User: The target is invasion associated locus B (IalB) protein from Rhizobium: MQKFDDWYYRCIDGKAADGAALTSCEVAQIATVKQGDQDVNILTLAVAKVLAPTATDKKATKQPASELVLTTLVPLNMYLPAGISIDASDKQVVQLAYRNCNQAGCWAQQKLDAKMVSALSKAADGTGHVQMMNGQKVNIKFSLKGLSAALDALQKAASN
The starting minibinder is: SSEEDERIFFMIFKFRAIIFLEDNGYLGEDSDLDEEEVMNMNEEELMQLMQKYYDRYMKELEEEEQQ

This is the structural model for those sequences.
């Protein structure tokens, strides 16, 4: 697993008998907060290339368009309607809606457009904002240092 | 540790895989695959699964283009 300042980069290769194997690459960071005497892993962020949307959005190409998608994981007991918001420096740049929860936590996903990527790439510091079921709002600081270089590596990797 | 971080990152990949499978109708009530099975897979199992369904997705997309 390679690291670009504060962001990890990894790839997983599929095995195919007679053809090009599927490769899945991602860029990720785990952010913690202090809760009393403990550090708690509260926000995991990962960016990956994913397959294009369903056929209703696509015409006449045999290769789906690759796009960057941010996936986030938070613990259980979140107020789901609030979603997750991400700031670059002091400006909100991404809003994510939750997809599902299971024993590992709640996750949300958002497609990243060029403006979002630019804003995240220009900043050194990020903040995630979540709301707990009890109404408490939690702000989770994380680093954007190395994200631009890690995304560059991700864009050059084989499609997953 | 870096090993624990790798486990967490692999869990994120599982969530992306589940989203792809759900959005394309490959997971759930009319399928022999459910979310719990995916969550219990190791890395090799998950990549084999994703290769299978990616190939199926691409074949279905090609068939629609030929109509």
């Amino acid at each position: 697993m390679q690291k670009f300042d504060d962001w990890y980069y990894r790839c997983i290769d599929g095995k195919a008998a007679d053809g090009a194997a599927l490769t899945s690459c991602e860029v990720a960071q785990i952010a913690t907060v202090k809760q009393g005497d403990q550090d708690v892993n509260i926000l995991t962020l990962a960016v990956a290339k994913v397959l294009a949307p369903t056929a209703t959005d696509k015409k006449a190409t045999k290769q789906p368009a690759s796009e960057l998608v941010l996936t986030t994981l938070v613990p259980l007991n979140m107020y789901l309607p609030a979603g997750i918001s991400i700031d670059a420096s002091d400006k909100q740049v991404v809003q994510l809606a939750y997809r599902n929860c299971n024993q590992a936590g709640c996750w949300a996903q958002q497609k990243l457009d060029a403006k979002m990527v630019s804003a995240l790439s220009k900043a050194a510091d990020g903040t995630g904002h979540v709301q707990m079921m009890n109404g408490q709002k939690v702000n989770i600081k994380f680093s954007l240092k190395g994200l631009s270089a890690a995304l560059d590596a991700l864009q050059k990797a084989a499609s997953n | 540790s870096s090993e624990e971080d790798e486990r967490i990152f692999f869990m994120i990949f599982k969530f992306r895989a589940i989203i792809f499978l759900e959005d394309n109708g490959y997971l759930g009530e009319d399928s022999d695959l459910d979310e719990e099975e995916v969550m219990n897979m190791n890395e090799e199992e998950l990549m084999q699964l994703m290769q299978k369904y990616y190939d199926r997705y691409m074949k279905e997309l090609e068939e629609e283009e030929q109509q």
Where do they meet?

Advisor: Mostly on the target's strands. Binder helix 1 lies across target Ile30, Thr44, Leu73 and Trp107, with salt bridges to Glu26 and Arg99. Helix 3 meets target Ile12, Leu22 and Leu51. All structures and binding effects here are computed, not measured. Each round is compared with the template, the best design so far.

User: How would Phe15→Met in the binder change the interaction?

Advisor: It likely wouldn't, by prediction. Phe15 in helix 1 touches target Leu73 and Trp107, while methionine keeps only Trp107, apparently enough.

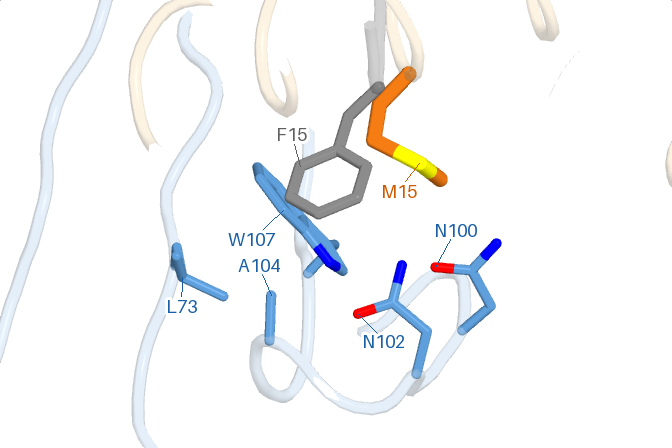
Phe15→Met near target Leu73 and Trp107, with the old side chain gray, the new one orange and target residues blue. The close-ups each come from a single predicted structure, whose polar contacts are dashed; the text counts only contacts that most of the models share.

User: Does the Ile8→Met variant bind less well than the template?

Advisor: Yes, it is predicted to. Ile8 in helix 1 rests on target Ile30. With the more flexible methionine, no reliable pose emerges to show why.

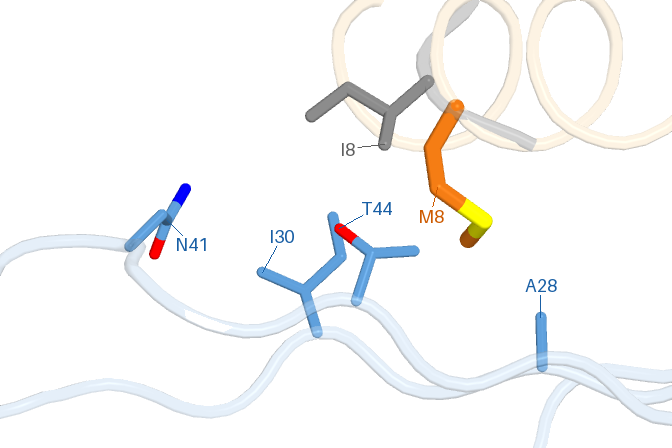
Ile8→Met near target Ile30 and Thr44.

User: Is Asp5→Glu favourable or unfavourable?

Advisor: Neither; it looks neutral in the model. Asp5, early in helix 1, touches target Ile30. Glutamate pairs with target Arg99 instead, but in a different pose, so Asp5 stays.

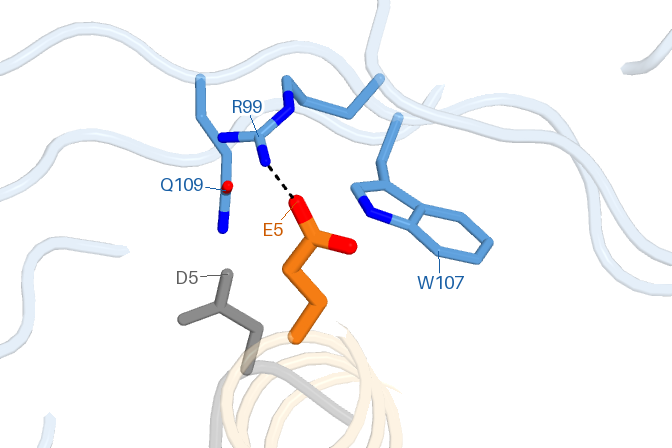
Asp5→Glu near target Arg99, with the old binder laid onto the new pose.

User: Verdict on Glu6→Ser?

Advisor: Predicted to be detrimental. Glu6 in helix 1 only grazes target Met1 and Arg10, yet serine leaves the pose uncertain. Such faint contacts don't explain that.

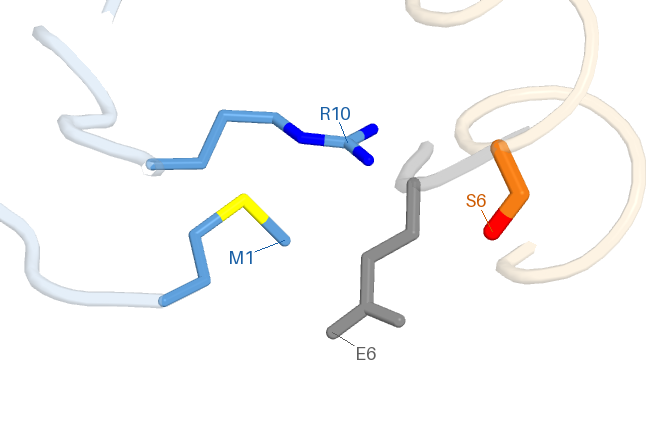
Glu6→Ser near target Met1 and Arg10.

User: How would you describe the impact of Ile19→Ala?

Advisor: Strongly positive, the predictions say. Ile19 in helix 1 presses against target Arg99, Trp107 and Gln109; alanine touches only Trp107. Although some helix 3 contacts also go, a small, helix-friendly residue may seat the binder better. This becomes the template.

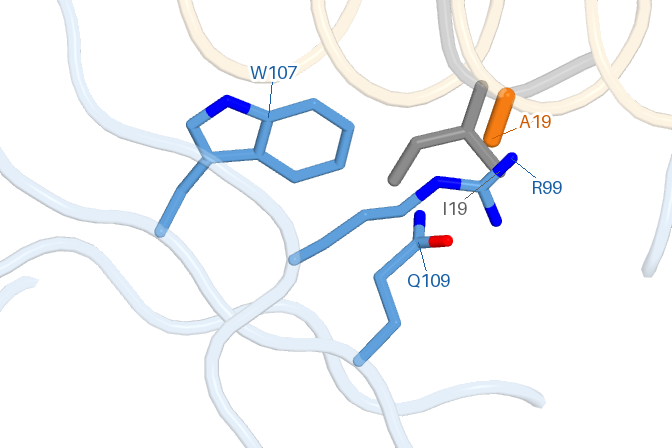
Ile19→Ala near target Arg99, Trp107 and Gln109.

User: With Ile8→Met on this template, is binding tightened or loosened?

Advisor: Loosened, by the look of the model. Isoleucine touches target Ile30 and Thr44, methionine only Ile30. Contacts elsewhere reshuffle, including lost hydrogen bonds from binder Gln51 and Tyr57.

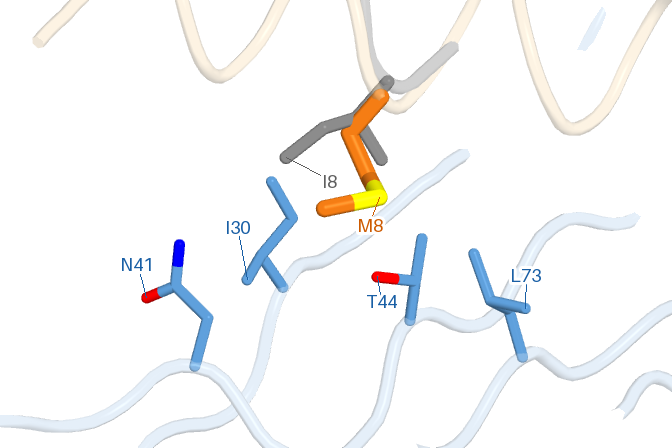
Ile8→Met near target Ile30 and Thr44.

User: How would Glu43→Ile change the interaction?

Advisor: It is predicted to weaken it greatly. Glu43 in helix 3 lies against target Ile12, and isoleucine gives no dependable pose. A branched, nonpolar residue may suit this spot near target Arg10 poorly.

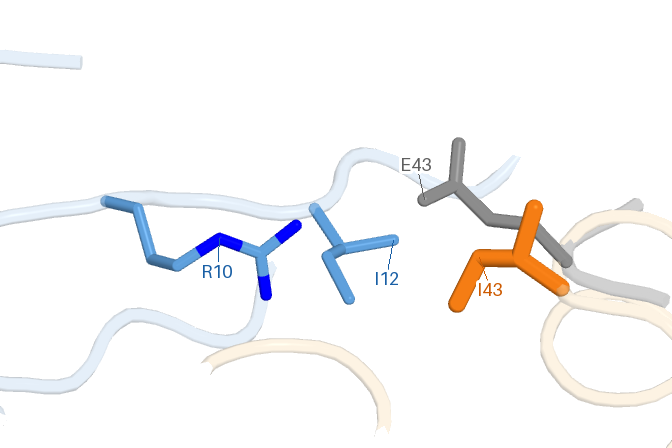
Glu43→Ile near target Arg10 and Ile12, with the variant laid onto the earlier pose.

User: Does the Met47→Phe variant bind less well?

Advisor: Yes, less well in the prediction. Met47 in helix 3 covers target Ile12, Asp13, Gly14 and Leu22. Phenylalanine adds target Ser24, but binder Gln51 loses hold of Leu22, suggesting the rigid ring displaces its neighbour.

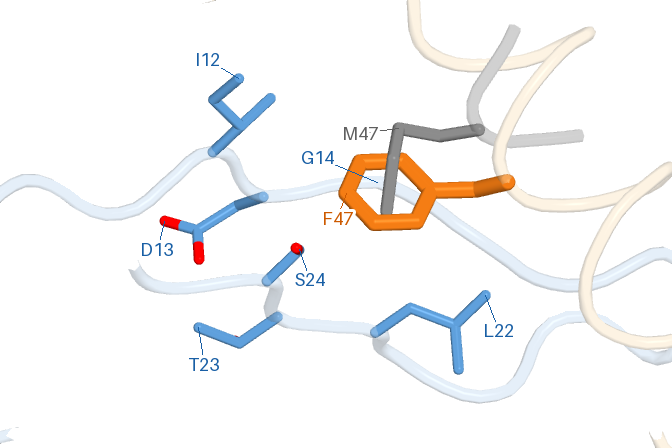
Met47→Phe near target Ile12, Leu22 and Ser24.

User: Is Ala19→Thr favourable or unfavourable?

Advisor: Unfavourable, as computed. Threonine trades target Trp107 for Arg99 and a hydrogen bond to Gln109, and the pose shifts. Like isoleucine, it branches near the backbone, probably crowding this spot.

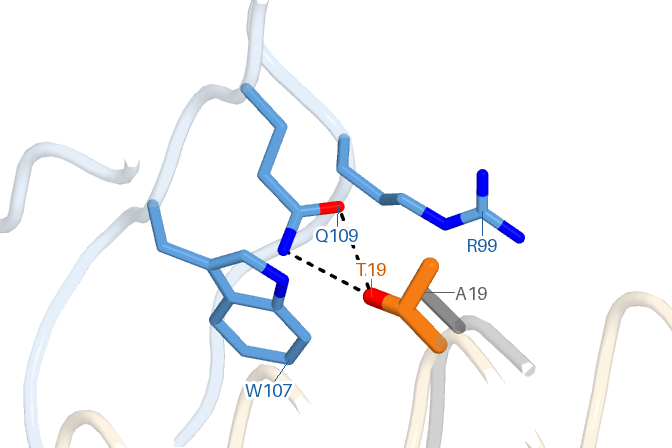
Ala19→Thr near target Arg99, Trp107 and Gln109.

User: Verdict on Gln51→Ile?

Advisor: Predicted to be beneficial. Gln51 in helix 3 touches target Ala16 and hydrogen-bonds to the backbone of Leu22. Isoleucine nestles among target Gly14, Lys15, Ala20, Ala21 and Leu22, while binder Gln48 gains a hydrogen bond to the Lys15 backbone. Broader nonpolar packing seems to outweigh the lost bond, and the template takes Ile51.

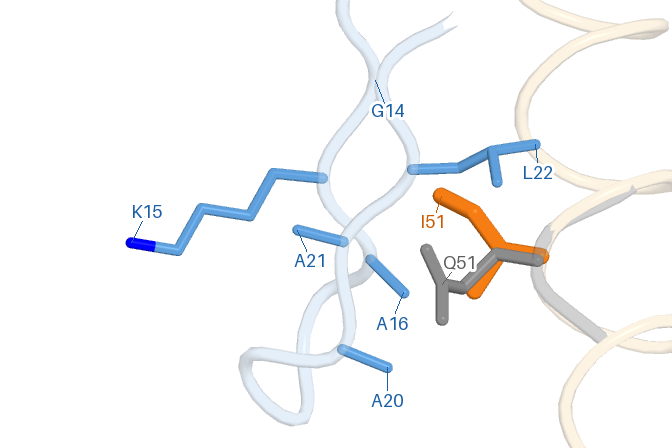
Gln51→Ile near target Gly14, Lys15, Ala20, Ala21 and Leu22.

User: What is the impact of Tyr57→Phe?

Advisor: Negligible, most likely, going by the model. Tyr57 in helix 3 touches target Ala52 and hydrogen-bonds to the Pro53 backbone. Without the hydroxyl, the ring settles on target Leu51 in a shifted pose. Tyrosine stays.

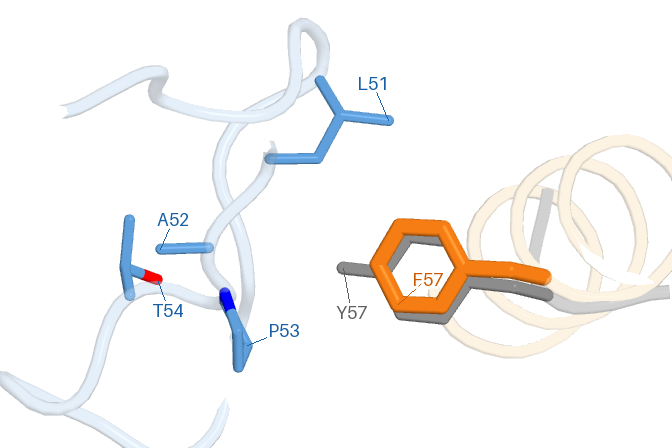
Tyr57→Phe near target Leu51, Ala52 and Pro53.

User: With Asp5→Leu + Arg16→Ser, is binding tightened or loosened?

Advisor: Greatly loosened, by prediction, with no trustworthy pose. Asp5 touches target Ile30, while Arg16 in helix 1 bonds to target Ser24 and Glu26. Serine cannot form the Glu26 salt bridge, a plausible cause, but neither substitution is isolated.

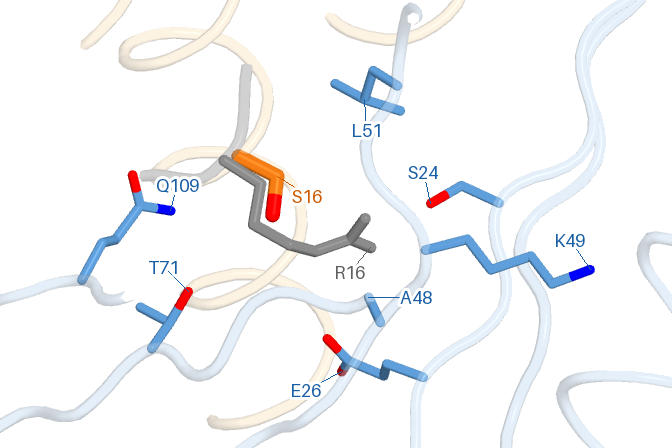
Arg16→Ser near target Ser24 and Glu26, with the variant laid onto the earlier pose.

User: How would Tyr54→Glu change the interaction?

Advisor: The model says it would weaken it. Tyr54 in helix 3 leans on target Ala52. Glutamate finds no lasting contact and the binder sits differently, perhaps because a charge is a poor match for that nonpolar patch.

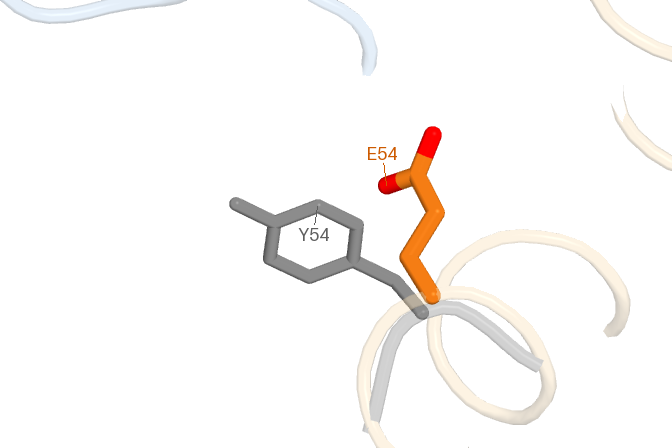
Tyr54→Glu, with the old binder laid onto the new pose and no target residue close enough to draw.

User: Does the Phe15→Met + Glu43→Gln variant bind less well?

Advisor: No, about as well, by prediction. Met15 keeps target Leu73 and Trp107. Gln43 keeps target Ile12 but drops the salt bridge Glu43 makes with Arg10 in this template, so that charge seems dispensable. The template stands.

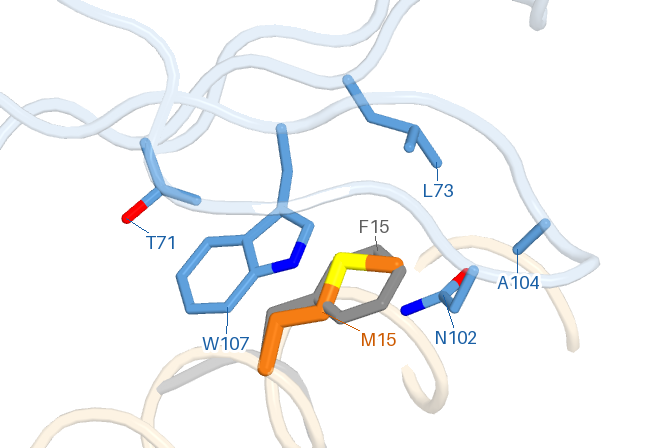
Phe15→Met near target Leu73 and Trp107.

User: Is Ile12→Tyr + Arg16→Leu favourable or unfavourable?

Advisor: Very unfavourable, as modelled, leaving no credible pose. Binder Ile12 in helix 1 fits against target Thr44, Ala46 and Thr71, where tyrosine may be too bulky. Leucine forfeits Arg16's bonds to target Ser24 and Glu26. Either could be responsible.

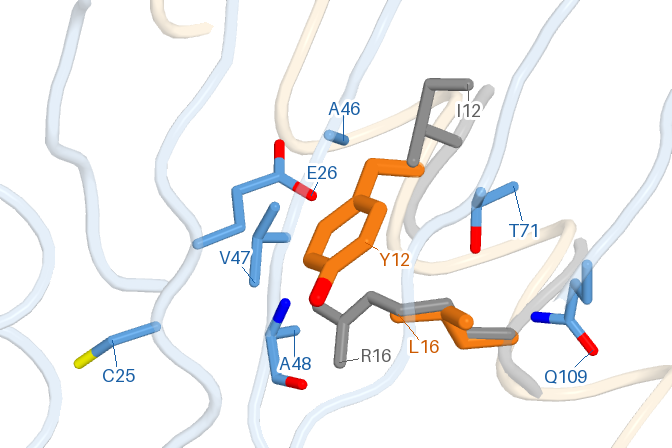
Ile12→Tyr + Arg16→Leu near target Glu26, Ala46 and Thr71, with the variant laid onto the earlier pose.

User: Verdict on Ile8→Met in the current template?

Advisor: Neutral, in this prediction. Methionine keeps isoleucine's contacts with target Ile30 and Thr44 and adds Ala28 and Gln29. Its effect seems to depend on context, and Ile8 stays.

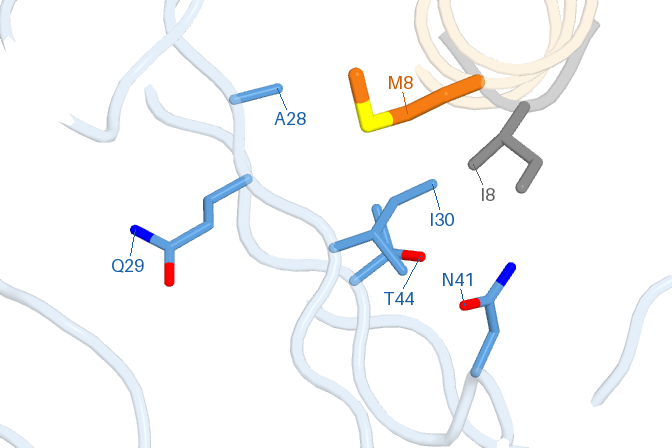
Ile8→Met near target Ala28, Gln29, Ile30 and Thr44.

User: How would you describe the impact of Phe9→Ala + Leu46→Phe?

Advisor: Positive, the predictions suggest. Phe9 in helix 1 spreads over target Met1, Tyr8, Arg10, Ala28 and Ile30; alanine keeps only Arg10. In helix 3, Phe46 reaches target Ile12, whereas leucine has no stable contact. Binder Ile8, Ile12 and Phe13 gain contacts, though the bonds to target Ser24 and Arg10 go. Redistributing bulk may improve the fit, but neither substitution can be credited alone. Both enter the template.

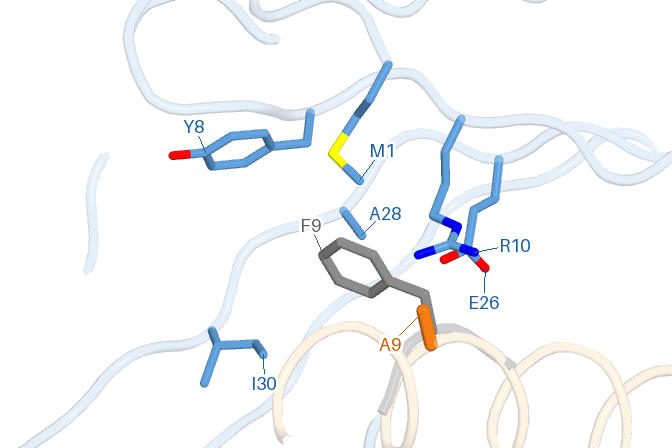
Phe9→Ala near target Tyr8, Arg10 and Ile30.

User: With Glu43→Gln + Tyr57→Phe, is binding tightened or loosened?

Advisor: Seemingly neither, as computed. Gln43 stays on target Ile12 and adds a hydrogen bond to the Asp13 backbone. Phe57 remains against target Leu51 and Ala52 but loses tyrosine's bond to the Ala52 backbone. These may offset each other, and the template is unchanged.

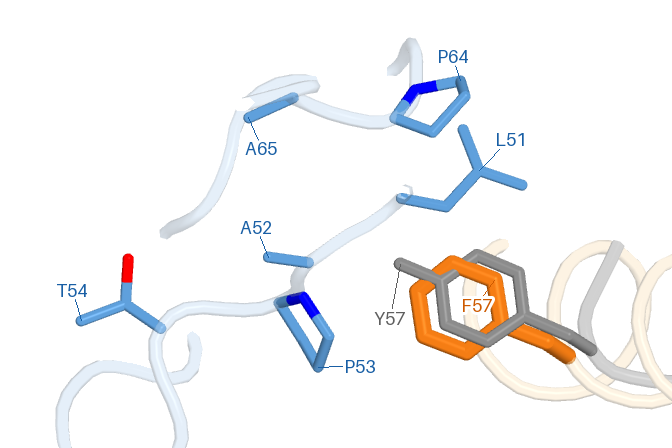
Tyr57→Phe near target Leu51, Ala52 and Pro53.

User: Which design is best overall?

Advisor: The one carrying Phe9→Ala + Ile19→Ala + Leu46→Phe + Gln51→Ile, predicted to bind far better than the start, with a confidently modelled interface: SSEEDERIAFMIFKFRAIAFLEDNGYLGEDSDLDEEEVMNMNEEEFMQLMIKYYDRYMKELEEEEQQ

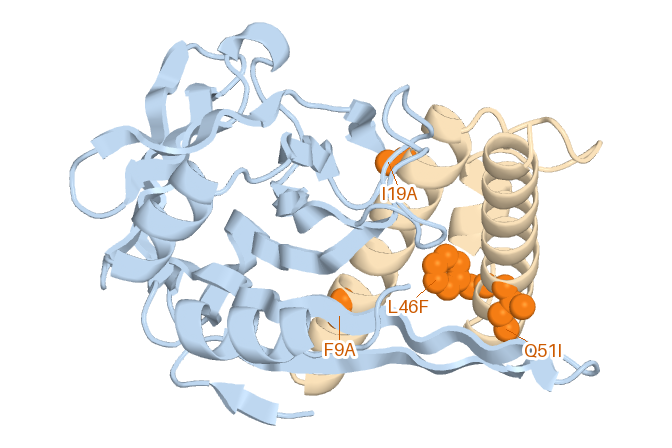
The final complex, with the target pale blue, the binder pale orange and the changed side chains as orange spheres.

User: What does this target want from a binder?

Advisor: On binder helix 1, the predictions favor small Ala19 against target Trp107, with nonpolar residues at 8, 12 and 15 covering target Ile30, Thr44 and Leu73. Binder Arg16 pairs with target Glu26, and binder Glu22 and Asp23 with target Arg99, though none is tested alone.

On helix 3, they favor flexible Met47 and nonpolar Ile51 around target Leu22, Tyr54 and an aromatic residue at 57 near target Leu51, and glutamate or glutamine at 43. Phe46 against target Ile12 is favored together with Ala9.

They argue against branched residues at binder position 19, serine at 6, isoleucine at 43, phenylalanine at 47 and glutamate at 54, and for caution in replacing Arg16. Extra contacts alone do not reliably improve predicted binding.